# Editing a minibinder against an AbrB/MazE/SpoVT family protein

The target was a bacterial protein containing an AbrB/MazE/SpoVT family DNA-binding domain. Its site consisted mostly of loops, with short helical stretches alongside.

Target sequence: METRTARLSVGHSGGTASAGSYNYKVALPTKWIERLGLGVNNREMELALDGDRIIITPRLTAEEFAENAIKHGHSVYKFSFFDGDRLCSVIFADFTEKQVRADNYTENIVKTAFGRNSTPSWEDFREFLKERCIPGSRSGLNEYLETIGADSSDPLDILPITKGRMAEDDQRLIMEKLS

Starting binder: VTREELKRDVRGLAEHGRRLGFEHPAFGVRIRNVFPGIEKEEILEVIEELKEELSGDPQMVRDLEAVKRVVEAVL

Here is the predicted structure of the unmutated complex.
Amino acid sequence: METRTARLSVGHSGGTASAGSYNYKVALPTKWIERLGLGVNNREMELALDGDRIIITPRLTAEEFAENAIKHGHSVYKFSFFDGDRLCSVIFADFTEKQVRADNYTENIVKTAFGRNSTPSWEDFREFLKERCIPGSRSGLNEYLETIGADSSDPLDILPITKGRMAEDDQRLIMEKLS
Amino acid sequence: VTREELKRDVRGLAEHGRRLGFEHPAFGVRIRNVFPGIEKEEILEVIEELKEELSGDPQMVRDLEAVKRVVEAVL
């Protein structure tokens, strides 16, 4: 483990010293940045506050996100969202950390899971699953679940049975447990 | 995003909303996901332009009006 001491740089937003708004910066060691594969042409990072620590990681592609989560022993699922036979989106969901990444495979973004939202939240993902699995009316939900043979109203129990199909469109959602 | 792409998206939303139900909670979520980074005024202009272009299809005009109401409510 390599360690280094550092000092925050402090500035003021807006160019005057009147408001209590501050900007904070820290210089990161060049060798550490290079070891992480970051640099002038790859500057995207994620920051996570974990207790009294800030964790800085490179922003991964959706596939790299999934591979890294699997390596850490997380519960990871892949969802493929189709319109007929045309793939529209692929979603990778880390159920341990409650994080998602998605890629679009069609220009018809209305048919994709998250449209132009390139940073879907866990809540966005949960609402999407509900859209595909839960009837719009809650009346008769227990009868619906009994009819299709689902063990619960959990989308993870429904998707293997229905494939996320709805009477209203020709879309389907294929779930695959990766780890 | 080009103007033509935006028109295609709005028309697609009208078709989707007719099938799903414009009052369905998921439709509002889809509206929010289609338009990040696009000014609300531009979206409303496109809706009105499409209503004029498609005025020969009264059902589509009604569907576009429903899309407009959801855009105004969720954006």

The binder had 75 residues, so any higher residue number belongs to the target. Its first helix faced the target's Ile109, Val110 and Glu168, while its second reached Glu131 and the loop from Thr112 to Asn117.

All structures and effects here were computed, and none was confirmed by experiment. Each step edited the best design so far, called the template, and was compared with it.

## Step 1: A26L + R30W

The A26L + R30W variant was a drop, predicted to bind much worse. In the binder's second helix, Ala26 had rested against the target's Glu131, while Arg30 formed a salt bridge with it and hydrogen-bonded to the Val110 and Thr112 backbone. Two bulky hydrophobic replacements may have crowded this polar spot, but the variant could not be placed reliably.

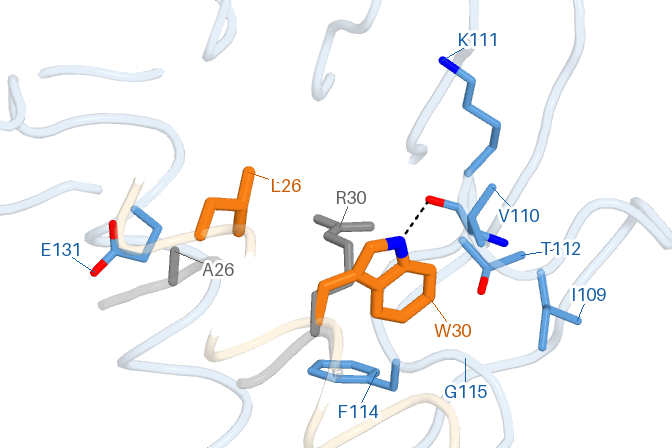
A26L + R30W near target Val110, Thr112 and Glu131, with old side chains gray, new ones orange and target residues blue. Only one of the repeated predictions is pictured each time, with dashes for its possible hydrogen bonds; the text counts only contacts that most of the models share.

## Step 2: R30V + I38W

R30V + I38W appeared detrimental to predicted binding. Val30 touched the target's Val110 but could not reproduce arginine's hydrogen bonds or salt bridge. Trp38, in the loop after the second helix, found no lasting partner. A new salt bridge from binder Arg32 to Glu127 evidently did not compensate.

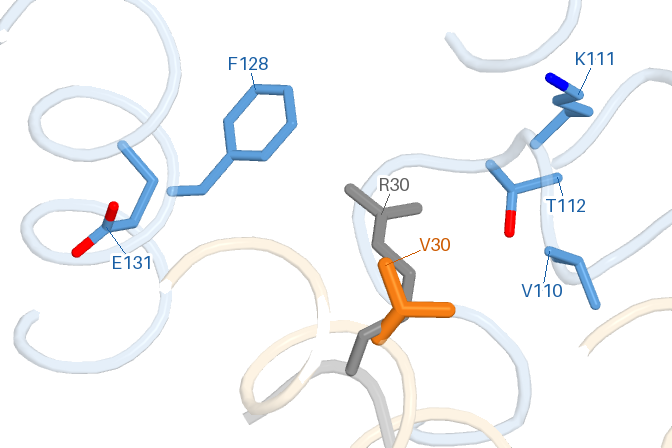
R30V beside target Val110, Thr112 and Glu131.

## Step 3: N33F + I38L

N33F + I38L brought a large loss in predicted affinity. Asn33, on the binder's second helix, had hydrogen-bonded to the target's Asn117. Phe33 kept the contact with Phe114 and the backbone bond to Arg116, but traded Asn117 for packing against Asp124. Leu38 stayed clear of the target. Neither edit could be blamed individually.

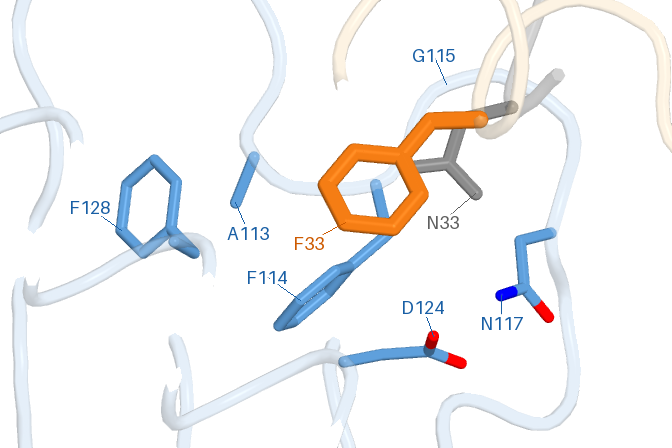
N33F beside target Phe114, Asn117 and Asp124.

## Step 4: H24T + A26R + N33E

This variant was a drop, expected to bind worse. Arg26 formed a salt bridge with the target's Glu131, but Arg30 lost its own, so the pairing merely moved. Glu33 gave up Asn117 and brought a negative charge near Asp124, plausibly a repulsion. Thr24, in a binder loop, made no consistent contact.

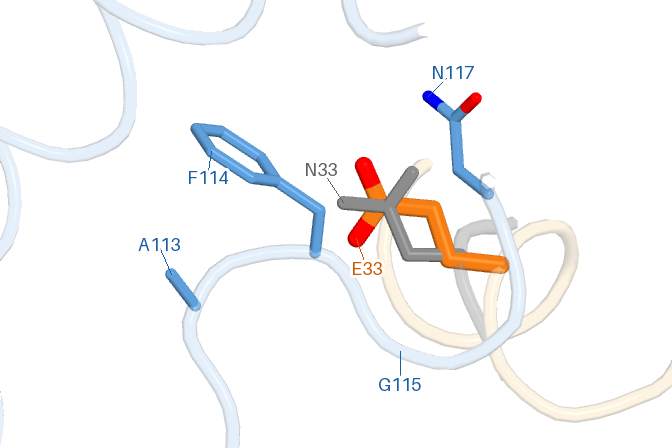
N33E beside target Phe114, Gly115 and Asn117.

## Step 5: V1L + R19D + N33F

V1L + R19D + N33F appeared highly detrimental to modelled binding. The binder's terminal Val1 had touched Arg116, and Arg19 on the first helix had lain against Glu168, near Lys111. Aspartate there might have suited the lysine yet repelled the glutamate. With Asn33 also replaced and no trustworthy bound structure, the cause stayed open.

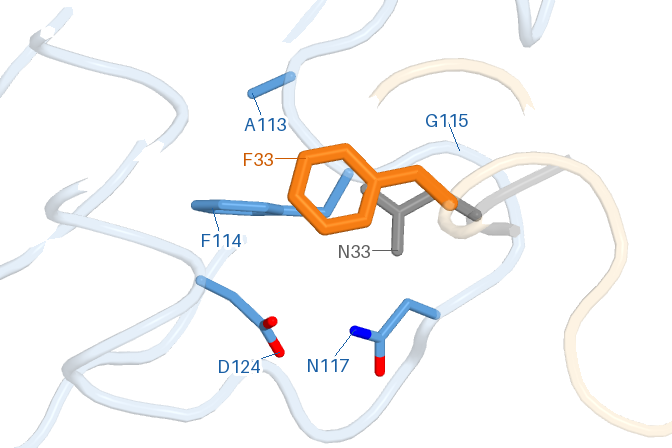
N33F near target Phe114, Asn117 and Asp124.

## Step 6: G12E + N33S + V34I

This combination lost predicted affinity. Glu12, on the first helix, gained a hydrogen bond to the target's Asn108 and contact with Val110, and Ile34 touched Val110 as well as Ile109. However, the backbone hydrogen bonds from positions 33 and 34 to Arg116 disappeared, as did the bonds to Asn117. Loosening that loop may have outweighed the gains.

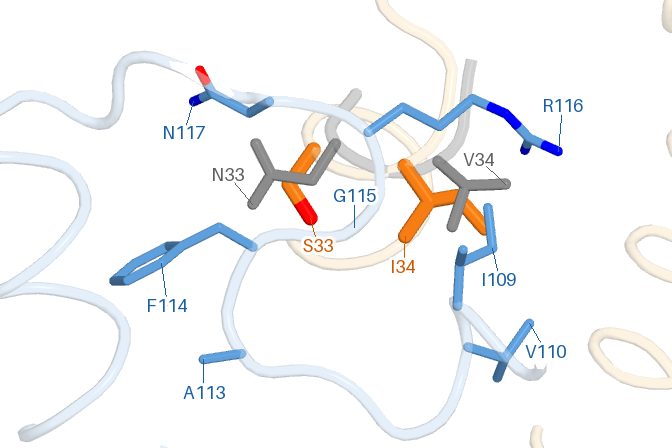
N33S + V34I beside target Ile109, Val110, Phe114 and Arg116.

## Step 7: L13K

The L13K variant was a drop, predicted to bind far worse. Leu13, on the binder's first helix, had packed against the target's Val110. Lysine offered a charge to that nonpolar surface, which probably explains why no convincing complex emerged.

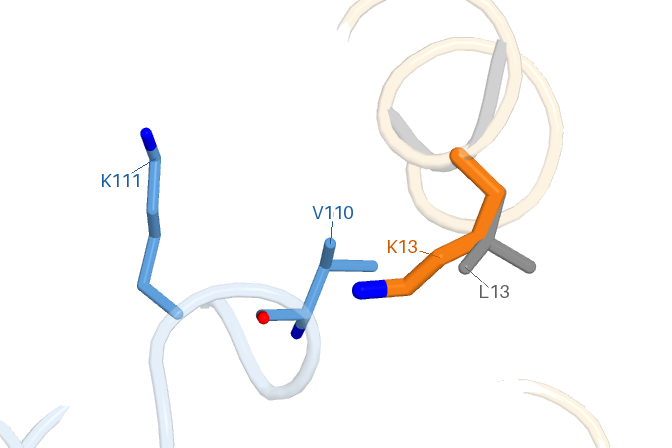
L13K, laid onto the earlier design's pose, beside target Val110 and Lys111.

## Step 8: H16Y

H16Y appeared beneficial to predicted binding and became the template. His16, a turn beyond Leu13, had only grazed the target's Val110, Glu131 and Asp169. Tyr16 packed against Val110 and hydrogen-bonded to Asp169. A longer aromatic side chain with a hydroxyl tip seemed to suit this border between nonpolar and acidic surface, even though Asn33 lost some contact with Asn117.

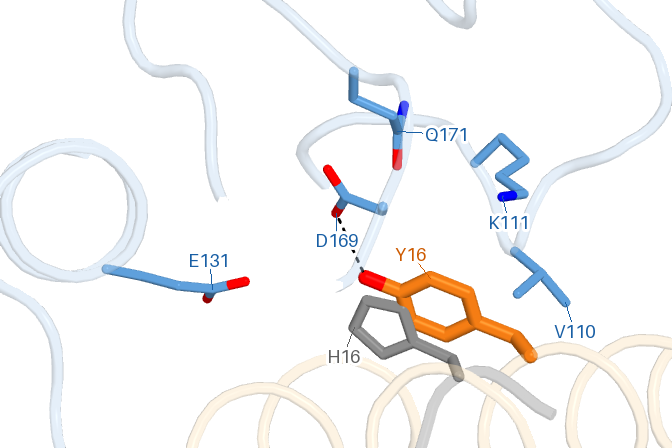
H16Y among target Val110, Glu131 and Asp169.

## Step 9: L13G

L13G caused a large loss in computed affinity. Without a side chain, position 13 hardly reached the target's Val110, and binder Val34 lost its backbone bond to Arg116. Glycine can also destabilize a helix, but missing hydrophobic packing was the explanation it shared with lysine.

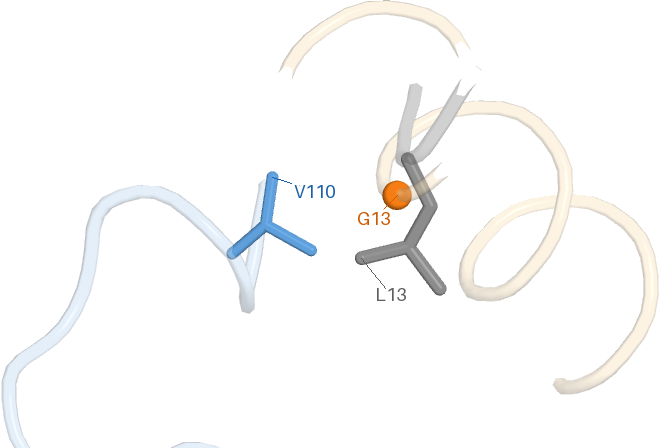
L13G beside target Val110.

## Step 10: R30W

The R30W variant was a drop, expected to bind much worse. In this template, Arg30 hydrogen-bonded to the target's Val110 backbone and Gln171, despite lying near the like-charged Arg132. Tryptophan again left the binding mode unresolved, this time without A26L. Its rigid double ring probably fitted poorly where a flexible side chain had been.

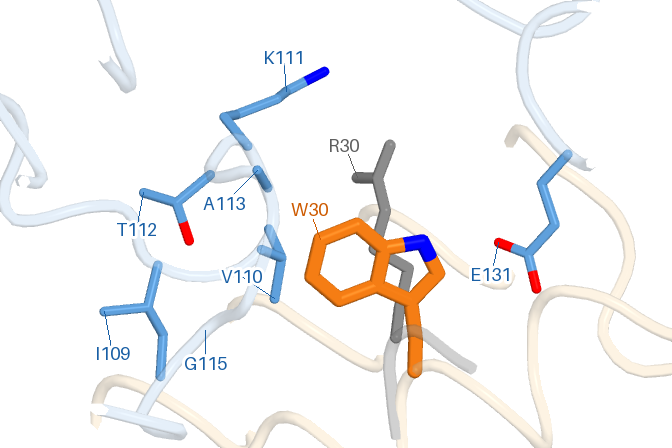
R30W near target Val110, Thr112 and Glu131.

## Step 11: L20H + F35L + E39P

L20H + F35L + E39P appeared beneficial to predicted binding, and all three edits were carried forward. Leu20, on the first helix, had touched only the target's Glu168. His20 packed against Met166, Glu168 and Asp169 and hydrogen-bonded to Asp169, a sensible role for a polar ring at an acidic loop. Arg30 also regained its bond to the Thr112 backbone. Leu35 and Pro39 stayed off the target but could have helped by shaping the binder, so histidine's share was uncertain.

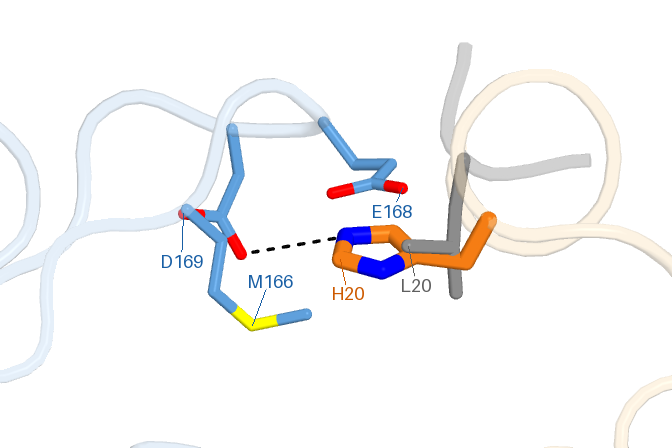
L20H beside target Met166, Glu168 and Asp169.

## Step 12: L13N

L13N gave a steep fall in predicted affinity. Short, polar Asn13 made only glancing contact with the target's Val110, and Arg30 lost its Thr112 bond. Charged, absent and polar side chains had now all fared badly, suggesting that this position needed hydrophobic bulk.

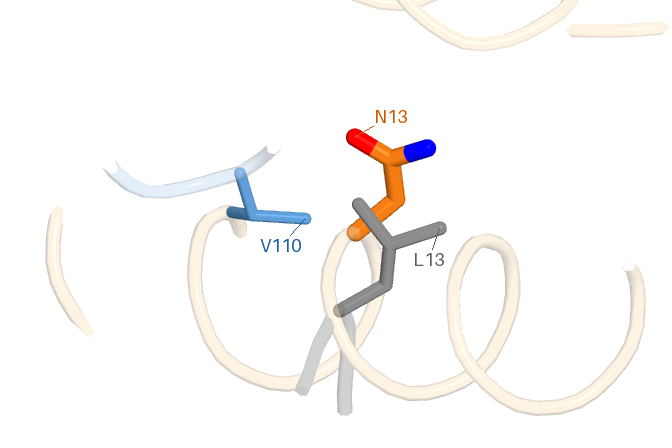
L13N beside target Val110.

## Step 13: D9E + Y16D + H20Y

This variant was a drop, predicted to bind far worse. All three edits altered contacts on the first helix: Asp9 with the target's Ile109 and Arg116, Tyr16 with Val110, and His20 with the loop around Asp169. Replacing an aromatic ring with an acid near target acids looked unfavorable, but no dependable pose was available to check this.

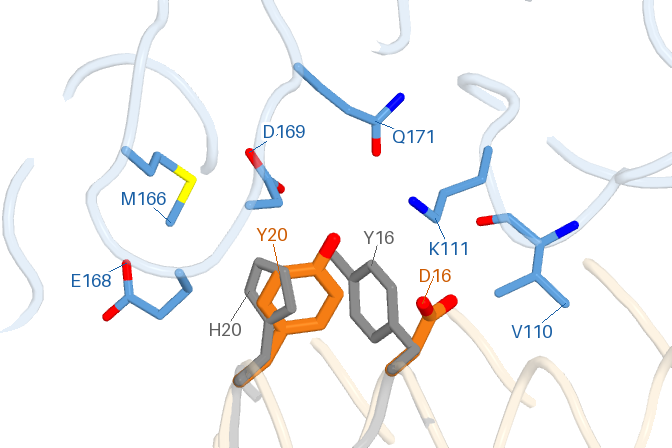
Y16D + H20Y, laid onto the earlier design's pose, near target Val110, Glu168 and Asp169.

## Step 14: V34Y

V34Y appeared strongly detrimental to modelled binding. Val34, on the second helix, had packed against the target's Ile109 and Val110 and made a backbone bond to Arg116. Tyr34 additionally reached Phe114, Gly115 and the Thr112 backbone, but the Arg116 bond vanished, as did binder Arg19's bond to the Glu168 backbone. The large ring may have displaced the binder despite touching more surface.

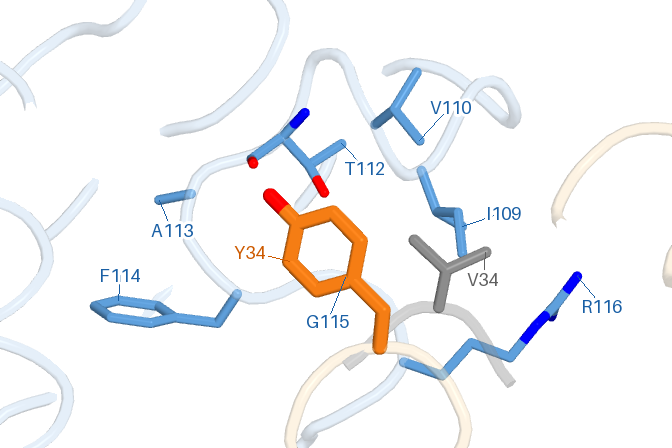
V34Y among target Ile109, Val110, Thr112, Phe114 and Arg116.

## Step 15: H24K + P36L

H24K + P36L produced a gain in predicted affinity and became the template. In the loop after the second helix, Pro36 had touched the target's Arg116. Leu36 also reached Asn117, and nearby Ile38 settled against Arg116, whose long aliphatic stem can accept nonpolar packing. Lys24 had no stable target partner, so leucine was the likelier contributor, though it was not tested alone.

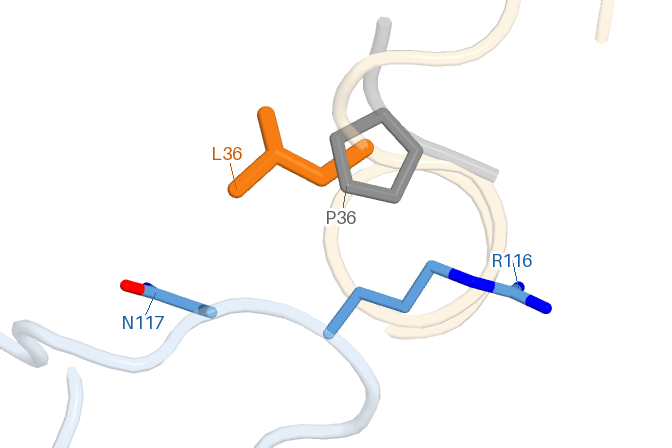
P36L beside target Arg116 and Asn117.

## Step 16: N33F + L36H

The N33F + L36H variant was neither a gain nor a loss in predicted binding, so the template stayed. Phe33 again traded the bond to the target's Asn117 for contact with Asp124, while keeping its Phe114 and Arg116 interactions. His36 covered the same residues as leucine. The contacts did not explain why Phe33 was tolerated here after the poor result in step 3.

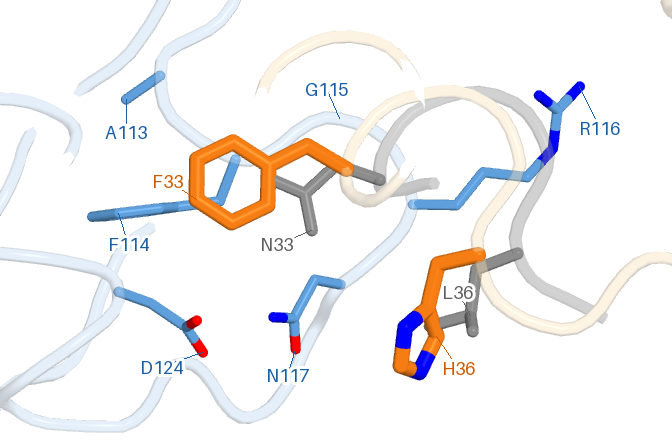
N33F + L36H beside target Phe114, Arg116, Asn117 and Asp124.

## Step 17: R30L + I38M

R30L + I38M appeared inconsequential for predicted binding and was not kept. Leu30 gave up arginine's hydrogen bonds and salt bridge, Met38 only brushed the target's Arg116, and Tyr16 lost a bond it had formed to Glu131. Meanwhile, binder Lys24 paired with Glu131, and Val29 packed against Asp124 and Glu127. These new contacts may have made Arg30 dispensable in this template.

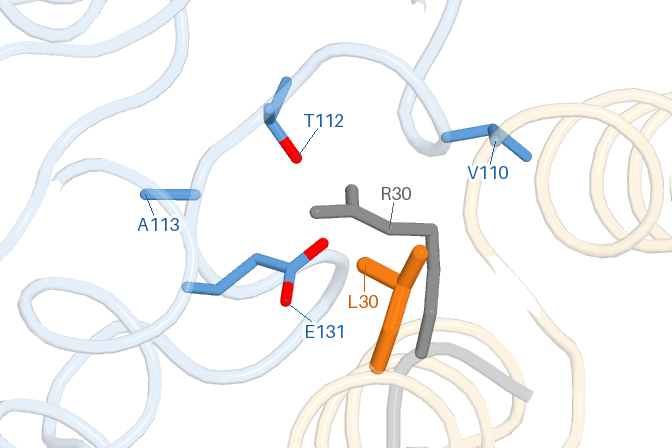
R30L beside target Val110, Thr112, Ala113 and Glu131.

## What this target wants from a binder

The best design came from step 15 and carried H16Y + L20H + H24K + F35L + P36L + E39P. It was predicted to bind far better than the start, with a confidently modelled interface.

Final binder: VTREELKRDVRGLAEYGRRHGFEKPAFGVRIRNVLLGIPKEEILEVIEELKEELSGDPQMVRDLEAVKRVVEAVL

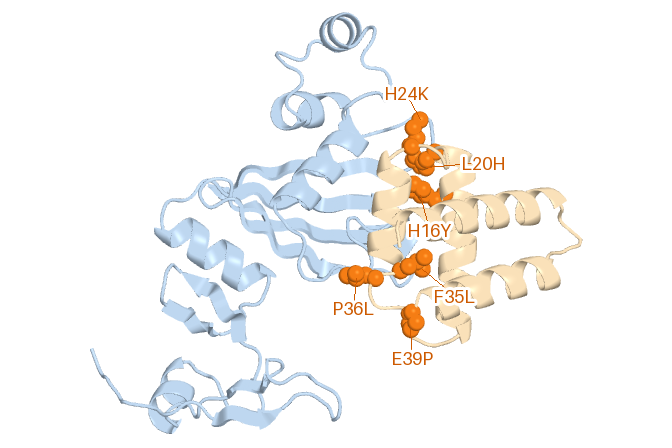
The final complex, with the target pale blue, the binder pale orange and side chains that differ from the start as orange spheres.

The predictions favored a hydrophobic center over the target's Ile109 and Val110, with leucine at binder position 13 and a compact valine at 34. Beside it, they favored tyrosine at 16, whose ring covered Val110 while its hydroxyl could reach an acid (Glu131 in the final model).

Around that center, the favored design placed polar His20 against the Met166 to Asp169 loop and Arg30 against Glu131 and the target backbone. Its Arg8 paired with Glu107 and Asp9 with Arg116, though neither was tested alone. Residues 33 and 34 held Arg116 through backbone bonds, while Leu36 and Ile38 packed against it. Positions 30, 33 and 36 allowed some substitution in the final template.

The predictions argued against polar, charged or missing side chains at 13, tryptophan at 30 and tyrosine at 34. Less directly, they discouraged placing acids near the target's own acids or giving up the backbone bonds to Arg116 in exchange for extra side-chain contact.